The starting design was an antibody Fv modelled against a helix-turn-helix transcriptional regulator from Pseudomonas, with loops from both VH and VL resting on a patch of target helices and connecting loops. All structures and outcomes described here were computed, and none was confirmed by experiment.

Target sequence: VFAALDEHPDALRRDDALYGLVATLAEVCQPWPSRGRVDFGAALRAREYLEDNLDQAVTLDDLARCAGRDRWSLSRDFRAYFGTSPHRYQTLRRLDRVRLQVRLGVGLVQAAVEAGFYDQSHMTRHFRQAFGIAPARWFTGLAAAPGSPGLGGGSRPER

Starting design: VH: QVQLVQSGAEVKKPGSSVKVSCKASGYTFTDFHISWVRQAPGQGLEYLGYIQTVNGVTNYNDKFKGRVTITADKSTSTAYMELSSLRSEDTAVYYCARDGDSKDYNGMDVWGQGTMVTVSS VL: DVVMTQSPLSLPVTLGQPASISCRSSQSLLGDNGYTELYWFQQRPGQSPRRLIYKVSNRASGVPDRFSGSGSGTDFTLKISRVEAEDVGVYYCMQSAEFPITFGQGTKLEIK

Co-folded model of the target and the binder:
């Protein structure tokens, strides 16, 4: 489990570099002056803001302000570049943080709140939508072998 | 007390321009956007566009593209809407409204008193 | 542009009776952040519009609890449980899910 996650951190860094390259190429290749065109630079600035504030409530107006874009155009820019909305992007990244923290032994309740979810139930709903099964079942499945106390122990809510 | 106070009524000839002011008070001007909405006599509401007062970013309804300019002066807490190449169908009451909380968008919560703009020969 | 269609456009109501106004959008108003961007405004005769309801069902400050909003997706309703004389005016729904912001045609509420 930990070995697989070690490989994922490198992949995530490569994905960040690739997105940066694509955004740079799109900015260079777009003809000027286009007021209705997708602004990949704004999308990347919004992504950076989301990554720096994953555990905070972030609105489209927050993202628009930091990206220098109106909120409707920013939403389109972000969907065009990343294939998902800013809100869904943040939710998926929060779920990634929950999976990492539970693997490291943090309980589901604490992991959910520290990742920025309102509570475990809120996190569970999004986890199920993203992964097709409940988090307790997912972590129990990783620890399903008899005598594997690790991830199974972390799936039970704590106080 | 949160207020938006607009400039007075204007009578204009076709082809000219009008600039309506909207003075904000009772809140931190850069915490909210300012939107502009008009209402022709006896008609419904029509959106013109808005400005992010903190950074000057605007967006305009394509119906008015090229004719509308929205600006803001942070030092006086005043927003402006200028509509050029006026036509008789631009006769309307023009409203400014406080829009978009810095923490969450909750719609246009405070409206100015409106400015009647009449376009006639 | 998102088209907002209100019904009825004229609503005569007896004092003390309930009133219901429908608003339909040409597309879903569910925003990227999971909020449904549907708003209701009241415009009393000779006055500026006043926000009544934000994000489908939340009453704005100072709005009496006889006003309530409901709906999802493309179909929304404003209800007044007991109409009072001060409720006379035109009611507009508004969407902010897509630019430009658009309004319904308005529903004129009158006392019979």
């Amino acid at each position: 489990v930990f070995a697989a996650l070690d490989e994922h951190p490198d992949a995530l860094r490569r994905d960040d570099a690739l997105y940066g390259l694509v955004a740079t190429l799109a900015e260079v290749c777009q003809p000027w002056p286009s007021r209705g065109r997708v602004d990949f630079g704004a999308a990347l600035r919004a992504r950076e803001y989301l990554e720096d504030n994953l555990d905070q409530a972030v609105t489209l107006d927050d993202l628009a302000r930091c990206a220098g874009r109106d909120r409707w155009s920013l939403s389109r820019d972000f969907r065009a570049y990343f294939g998902t909305s800013p809100h869904r992007y943040q939710t998926l990244r929060r779920l990634d943080r929950v999976r990492l923290q539970v693997r490291l032994g943090v309980g589901l309740v604490q992991a959910a709140v520290e990742a920025g979810f309102y509570d475990q139930s809120h996190m569970t709903r999004h986890f199920r939508q993203a992964f097709g099964i409940a988090p307790a079942r997912w972590f129990t499945g990783l620890a399903a072998a008899p005598g594997s106390p690790g991830l199974g122990g972390g799936s039970r809510p704590e106080r | 007390q949160v207020q938006l106070v607009q400039s007075g009524a204007e009578v204009k000839k076709p082809g000219s321009s009008v600039k309506v002011s909207c003075k904000a008070s009772g809140y931190t001007f850069t915490d909210f956007h300012i939107s502009w909405v008009r209402q022709a006599p006896g008609q419904g509401l029509e959106y013109l566009g808005y400005i992010q007062t903190v950074n000057g970013v605007t967006n305009y309804n394509d119906k008015f593209k090229g004719r509308v300019t929205i600006t803001a002066d942070k030092s006086t807490s005043t927003a402006y809407m200028e509509l050029s190449s006026l036509r008789s169908e631009d006769t309307a009451v023009y409203y400014c409204a406080r829009d978009g909380d810095s923490k969450d968008y909750n719609g246009m919560d405070v409206w100015g008193q409106g400015t009647m703009v009449t376009v006639s020969s | 542009d998102v088209v907002m269609t209100q019904s009825p456009l004229s609503l005569p109501v007896t004092l003390g009776q309930p009133a219901s106004i429908s608003c339909r959008s040409s597309q879903s108003l569910l925003g990227d952040n999971g909020y449904t961007e549907l708003y209701w405004f009241q415009q009393r005769p000779g006055q500026s519009p006043r926000r009544l309801i934000y994000k489908v069902s939340n009453r704005a400050s100072g709005v009496p609890d006889r006003f309530s909003g409901s709906g999802s997706g493309t179909d929304f309703t404003l209800k007044i449980s007991r109409v009072e004389a001060e409720d006379v005016g035109v009611y507009y729904c508004m969407q902010s899910a897509e630019f430009p912001i658009t309004f319904g045609q308005g529903t004129k509420l009158e006392i019979k």

Residues were numbered sequentially along each chain rather than by an antibody scheme. CDR-H2 lay across target Arg65 and Gly68 to Asp70, while VH His33 hydrogen-bonded to target Asp61. VH Tyr50, VL Phe99 and VL Ile101 gathered around target Trp72. In CDR-L1, VL Asp32 formed a salt bridge with target Arg79, and VL Asn33 rested against target His87. Each design was compared with the parent sequence, meaning the best up to that point, and replaced it only by ranking higher.

The first design combined VH Ser102Leu, VL Asp32Lys and VL Asn33Asp, and predicted affinity fell sharply. The original residues had touched target Arg65, Arg79 and His87, respectively, but the variant could not be placed reliably. A lysine facing Arg79 may have been repelled, although the three effects were not separable.

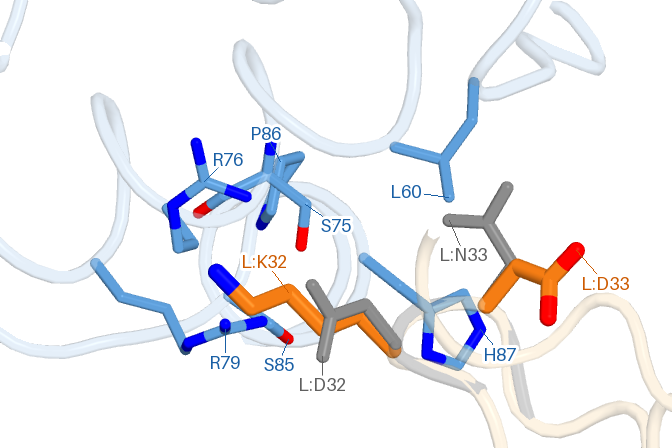
VL Asp32Lys and Asn33Asp are overlaid on the parent pose near target Arg79 and His87, with old side chains gray, new ones orange and target residues blue. In every panel, a dashed line is a polar contact in that particular model; the text counts only contacts that most of the models share.

VH Asn55Gln, in CDR-H2, left predicted affinity essentially unchanged. Asparagine had only grazed target Arg65 and Gly68, whereas the longer glutamine lay against Arg65 and hydrogen-bonded to its backbone. The added contacts brought no advantage, and asparagine stayed.

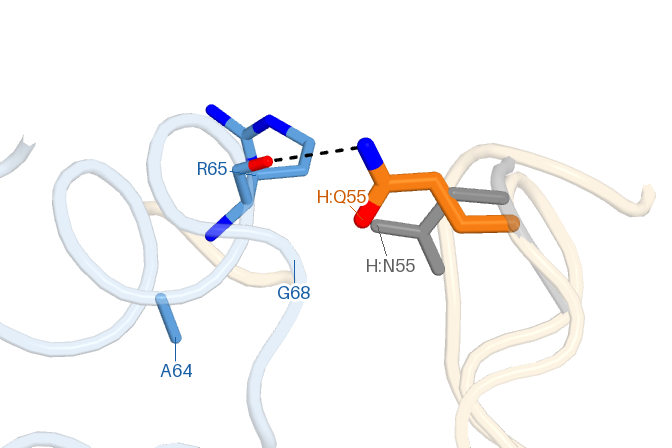
VH Asn55Gln is shown beside target Ala64, Arg65 and Gly68.

VL Asp32Tyr produced a predicted loss. Besides pairing with target Arg79, the aspartate had hydrogen-bonded to Ser75 and, through its backbone, to His87. No dependable pose emerged with tyrosine, suggesting that a small acid suited this site better than a bulky neutral ring.

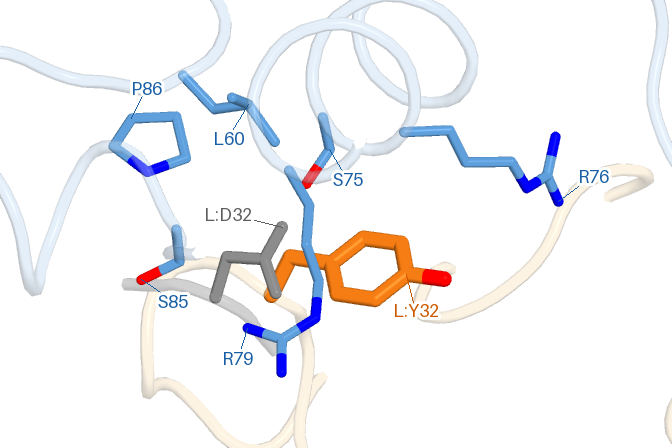
VL Asp32Tyr is shown near target Ser75, Arg79 and Ser85.

Together, VH Tyr105Asn and VL Phe99Gly ranked higher, and both were carried forward. In CDR-H3, Asn105 gave up the tyrosine's contact with target Arg71, and in CDR-L3, Gly99 kept little of the phenylalanine's contact with target Trp72. VH Tyr50 and Asn55 gained hydrogen bonds to the target backbone, while VH Asn59 and VL Ser96 lost theirs to target Asp70 and Arg71, respectively. Removing bulk may have let the interface resettle.

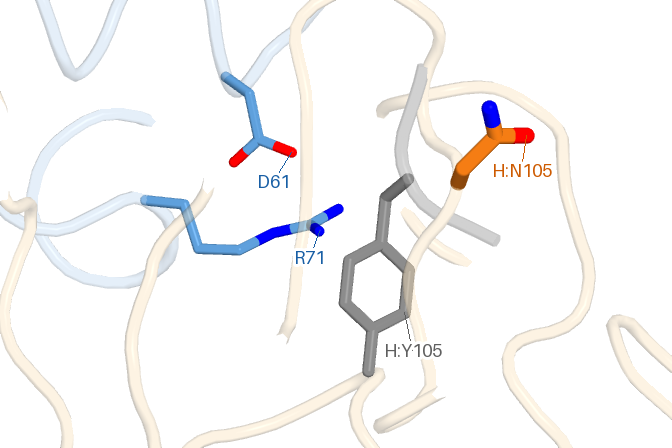
VH Tyr105Asn is shown with target Asp61 and Arg71.

VH Tyr50His ranked level with the new parent sequence and was not adopted. The smaller ring still met target Trp72 but lost the contact with Asp70 and the hydrogen bond to the Arg71 backbone, so the Trp72 contact may have been the one that mattered.

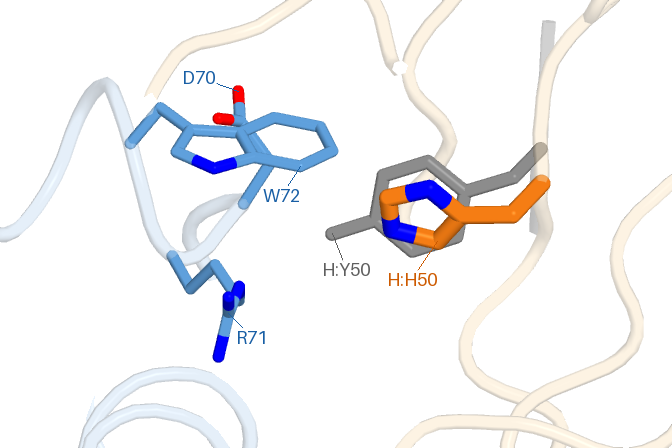
VH Tyr50His is shown beside target Asp70, Arg71 and Trp72.

The pairing of VH Gln52Phe with VL Asn33Leu underperformed in silico. Phe52 leaned on target Arg65 but could not replace the glutamine's hydrogen bond to the Arg69 backbone. VL Asn33, which in this parent touched target Leu60, also reached Thr59 and His87 as leucine. The extra nonpolar contact apparently did not compensate for the lost amides.

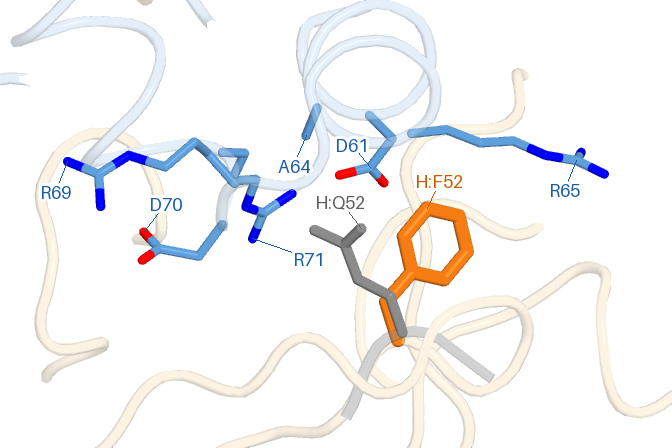
VH Gln52Phe is shown near target Arg65 and Arg69.

A large predicted loss followed VL Glu98Met with VL Ile101Phe. In the parent, Ile101 had pressed against target Trp72 and Glu98 had brushed it, but the variant's placement was uncertain. Crowding of the tryptophan by phenylalanine was one possible cause.

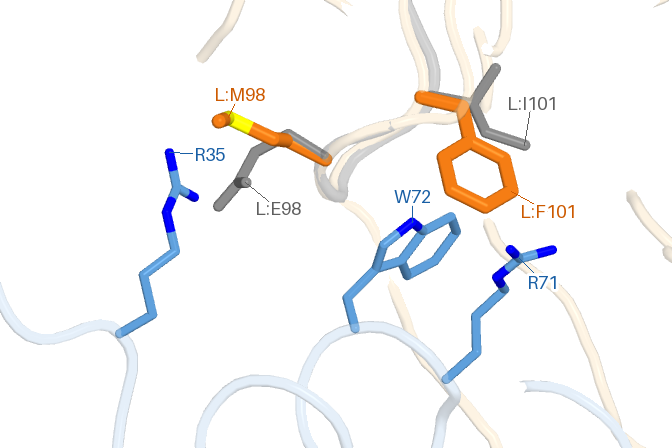
VL Ile101Phe and Glu98Met are overlaid on the parent pose near target Arg35, Arg71 and Trp72.

With VH Ser102Trp and VL Ala97Leu, predicted affinity rose, and both entered the parent sequence. Trp102 lost the serine's backbone hydrogen bond to target Thr59 and only skimmed the surface. Leu97 formed a backbone hydrogen bond to target Trp72, which alanine had scarcely reached. VH Asn59 also recovered its bond to target Asp70, and CDR-L1 returned to target His87.

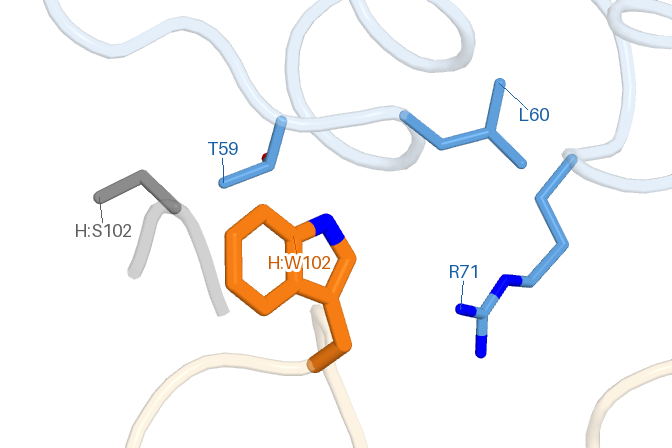
VH Ser102Trp is shown near target Thr59, Leu60 and Arg71, with the old binder overlaid on the new pose.

VL Asn33Asp alone was expected to reduce affinity. Both residues lay against target His87, so the contacts did not explain the loss, though a second negative charge beside VL Asp32 may have been unfavorable.

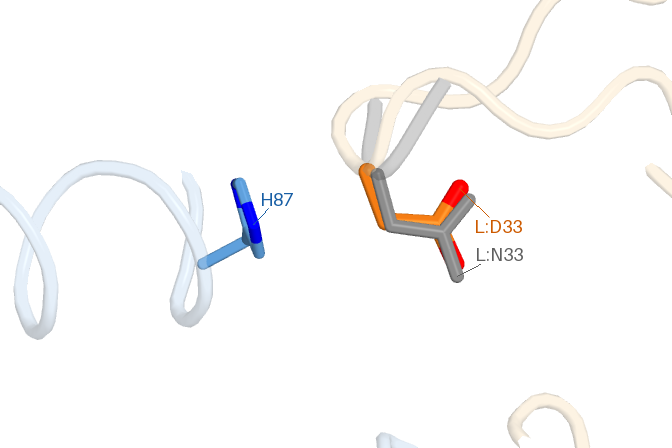
VL Asn33Asp is shown against target His87.

VH Asp101Thr, in CDR-H3, ranked lower. Aspartate had made only glancing contact with target Asp61, as threonine did with Thr59 and Asp61. The cost may have been indirect, since VH His33 and Gln52 lost packing against target Arg65 and Ala64, respectively, even as VH Trp102 gained contacts.

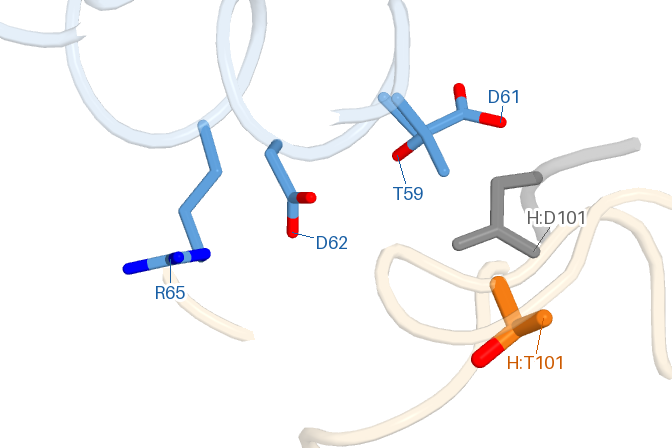
VH Asp101Thr is shown with target Thr59, Asp61, Asp62 and Arg65.

Predicted affinity fell with VH Val54Tyr. Either side chain rested on target Arg65, but VH His33 and Gln52 again lost their packing, as though the larger ring had disturbed its neighbors.

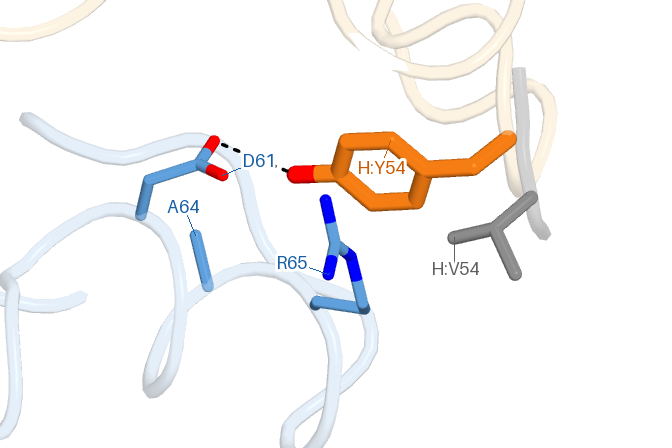
VH Val54Tyr is shown beside target Asp61, Ala64 and Arg65.

VH Val54Leu combined with VL Ile101Leu underperformed the parent in silico. The leucines preserved the respective contacts with target Arg65 and Trp72, but the hydrogen bond from VH Asn59 to target Asp70 disappeared. A β-branched shape may have fitted better at one or both sites.

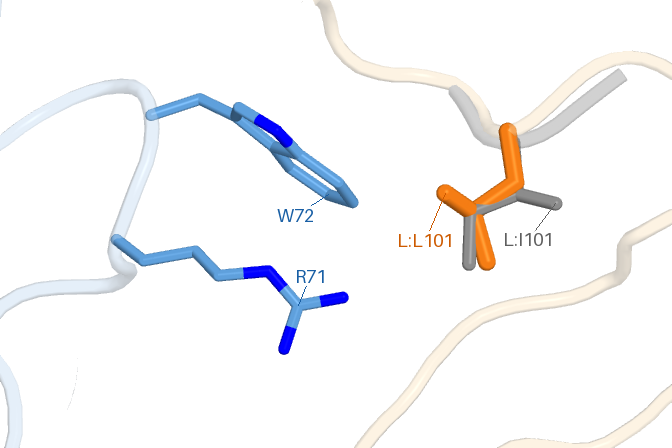
VL Ile101Leu is shown with target Arg71 and Trp72.

The reversion VH Trp102Ser gave a predicted gain and was retained. Tryptophan had lightly touched target Thr59, Asp61 and Arg71, and serine was similarly peripheral near Thr59, Asp62 and Arg65, so the contacts offered no clear reason. The design now differed from the earlier Asn105/Gly99 parent only by VL Ala97Leu, which identified that leucine as the useful half of its pair.

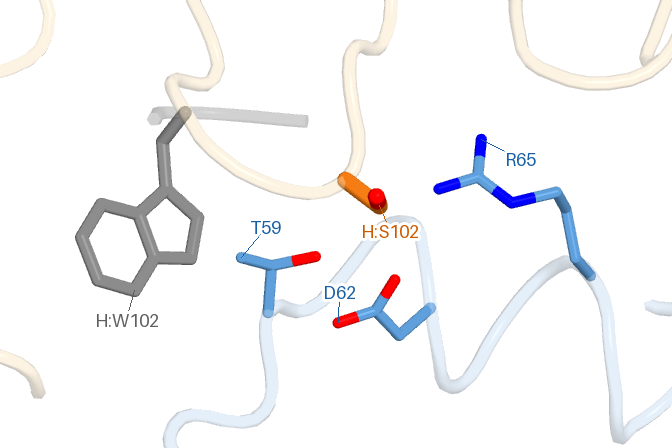
VH Trp102Ser is shown near target Thr59, Asp62 and Arg65, with the old binder overlaid on the new pose.

VH Thr58Phe with VH Asn59Leu lowered predicted affinity. Position 58 remained at the fringe of target Asp70. Leu59 still contacted target Asp70 and Trp72 but could not donate the asparagine's hydrogen bond to Asp70, a plausible source of the loss.

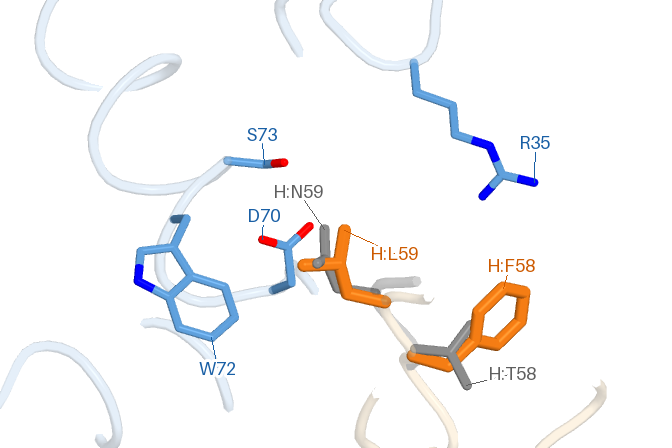
VH Asn59Leu and Thr58Phe are shown near target Asp70 and Trp72.

The design carrying VH Gly100Asn and VL Asn33Leu ranked far lower. Gly100 had hydrogen-bonded through its backbone to target Arg65, whereas Asn100 merely brushed Asp61, and VH Asp101 came close to that like-charged target residue. Leu33 kept the contact with target His87. Glycine may have permitted a CDR-H3 conformation that asparagine disfavored, although the leucine could also have contributed.

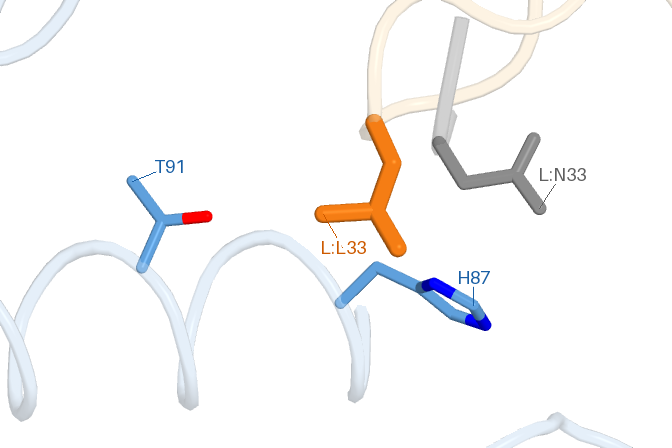
VL Asn33Leu is shown with target His87 and Thr91.

VH His33Asp, VH Asn105Tyr and VL Glu98Gln jointly outperformed the parent in silico and were kept. In CDR-H1, Asp33 exchanged the histidine's hydrogen bond to target Asp61 for a salt bridge with Arg65. Tyr105 made no consistent contact, where asparagine had grazed target Asp61, and position 98 stayed marginal to target Trp72. The salt bridge may have outweighed both repulsion from Asp61 and the loss of the VH Gly100 bond to Arg65, but no substitution was tested alone.

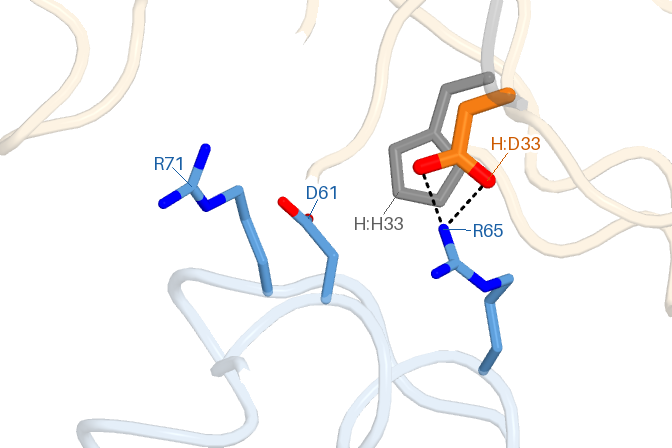
VH His33Asp is shown with target Asp61, Arg65 and Arg71.

This design was the best overall, ranking far above the start with a confidently predicted interface. After the two reversions, it differed from the start by VH His33Asp and VL Ala97Leu, Glu98Gln and Phe99Gly.

Final design: VH: QVQLVQSGAEVKKPGSSVKVSCKASGYTFTDFDISWVRQAPGQGLEYLGYIQTVNGVTNYNDKFKGRVTITADKSTSTAYMELSSLRSEDTAVYYCARDGDSKDYNGMDVWGQGTMVTVSS VL: DVVMTQSPLSLPVTLGQPASISCRSSQSLLGDNGYTELYWFQQRPGQSPRRLIYKVSNRASGVPDRFSGSGSGTDFTLKISRVEAEDVGVYYCMQSLQGPITFGQGTKLEIK

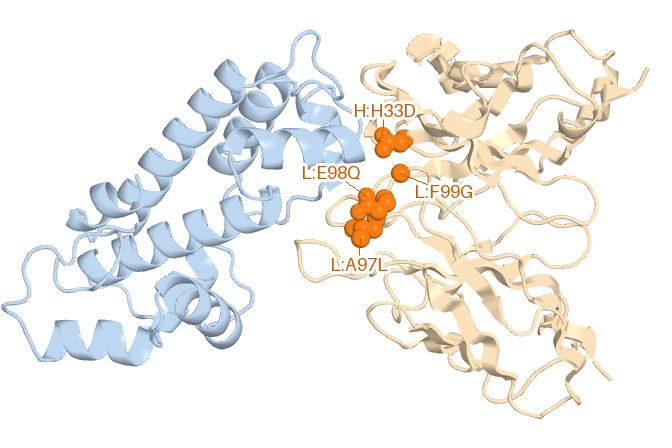
The final complex is shown with the target pale blue, the binder pale orange and side chains that differ from the start as orange spheres.

Overall, the predictions favored a binder that met the target's arginines with acids, VL Asp32 at Arg79 and, less certainly, VH Asp33 at Arg65. Around target Trp72 they favored a ring at VH 50, isoleucine at VL 101 and backbone hydrogen bonds from VL Ser96 and Leu97, with no need for a ring at VL 99. Along target Arg65 to Asp70, they preferred hydrogen-bonding amides at VH 52, 55 and 59 and a compact valine at VH 54, while neutral VL Asn33 suited target His87. The substitutions to avoid on their own evidence were tyrosine at VL 32 or VH 54, aspartate at VL 33 and threonine at VH 101. Combined substitutions also argued against replacing interface amides with hydrophobic groups, enlarging VL Ile101 or giving VH Gly100 a side chain.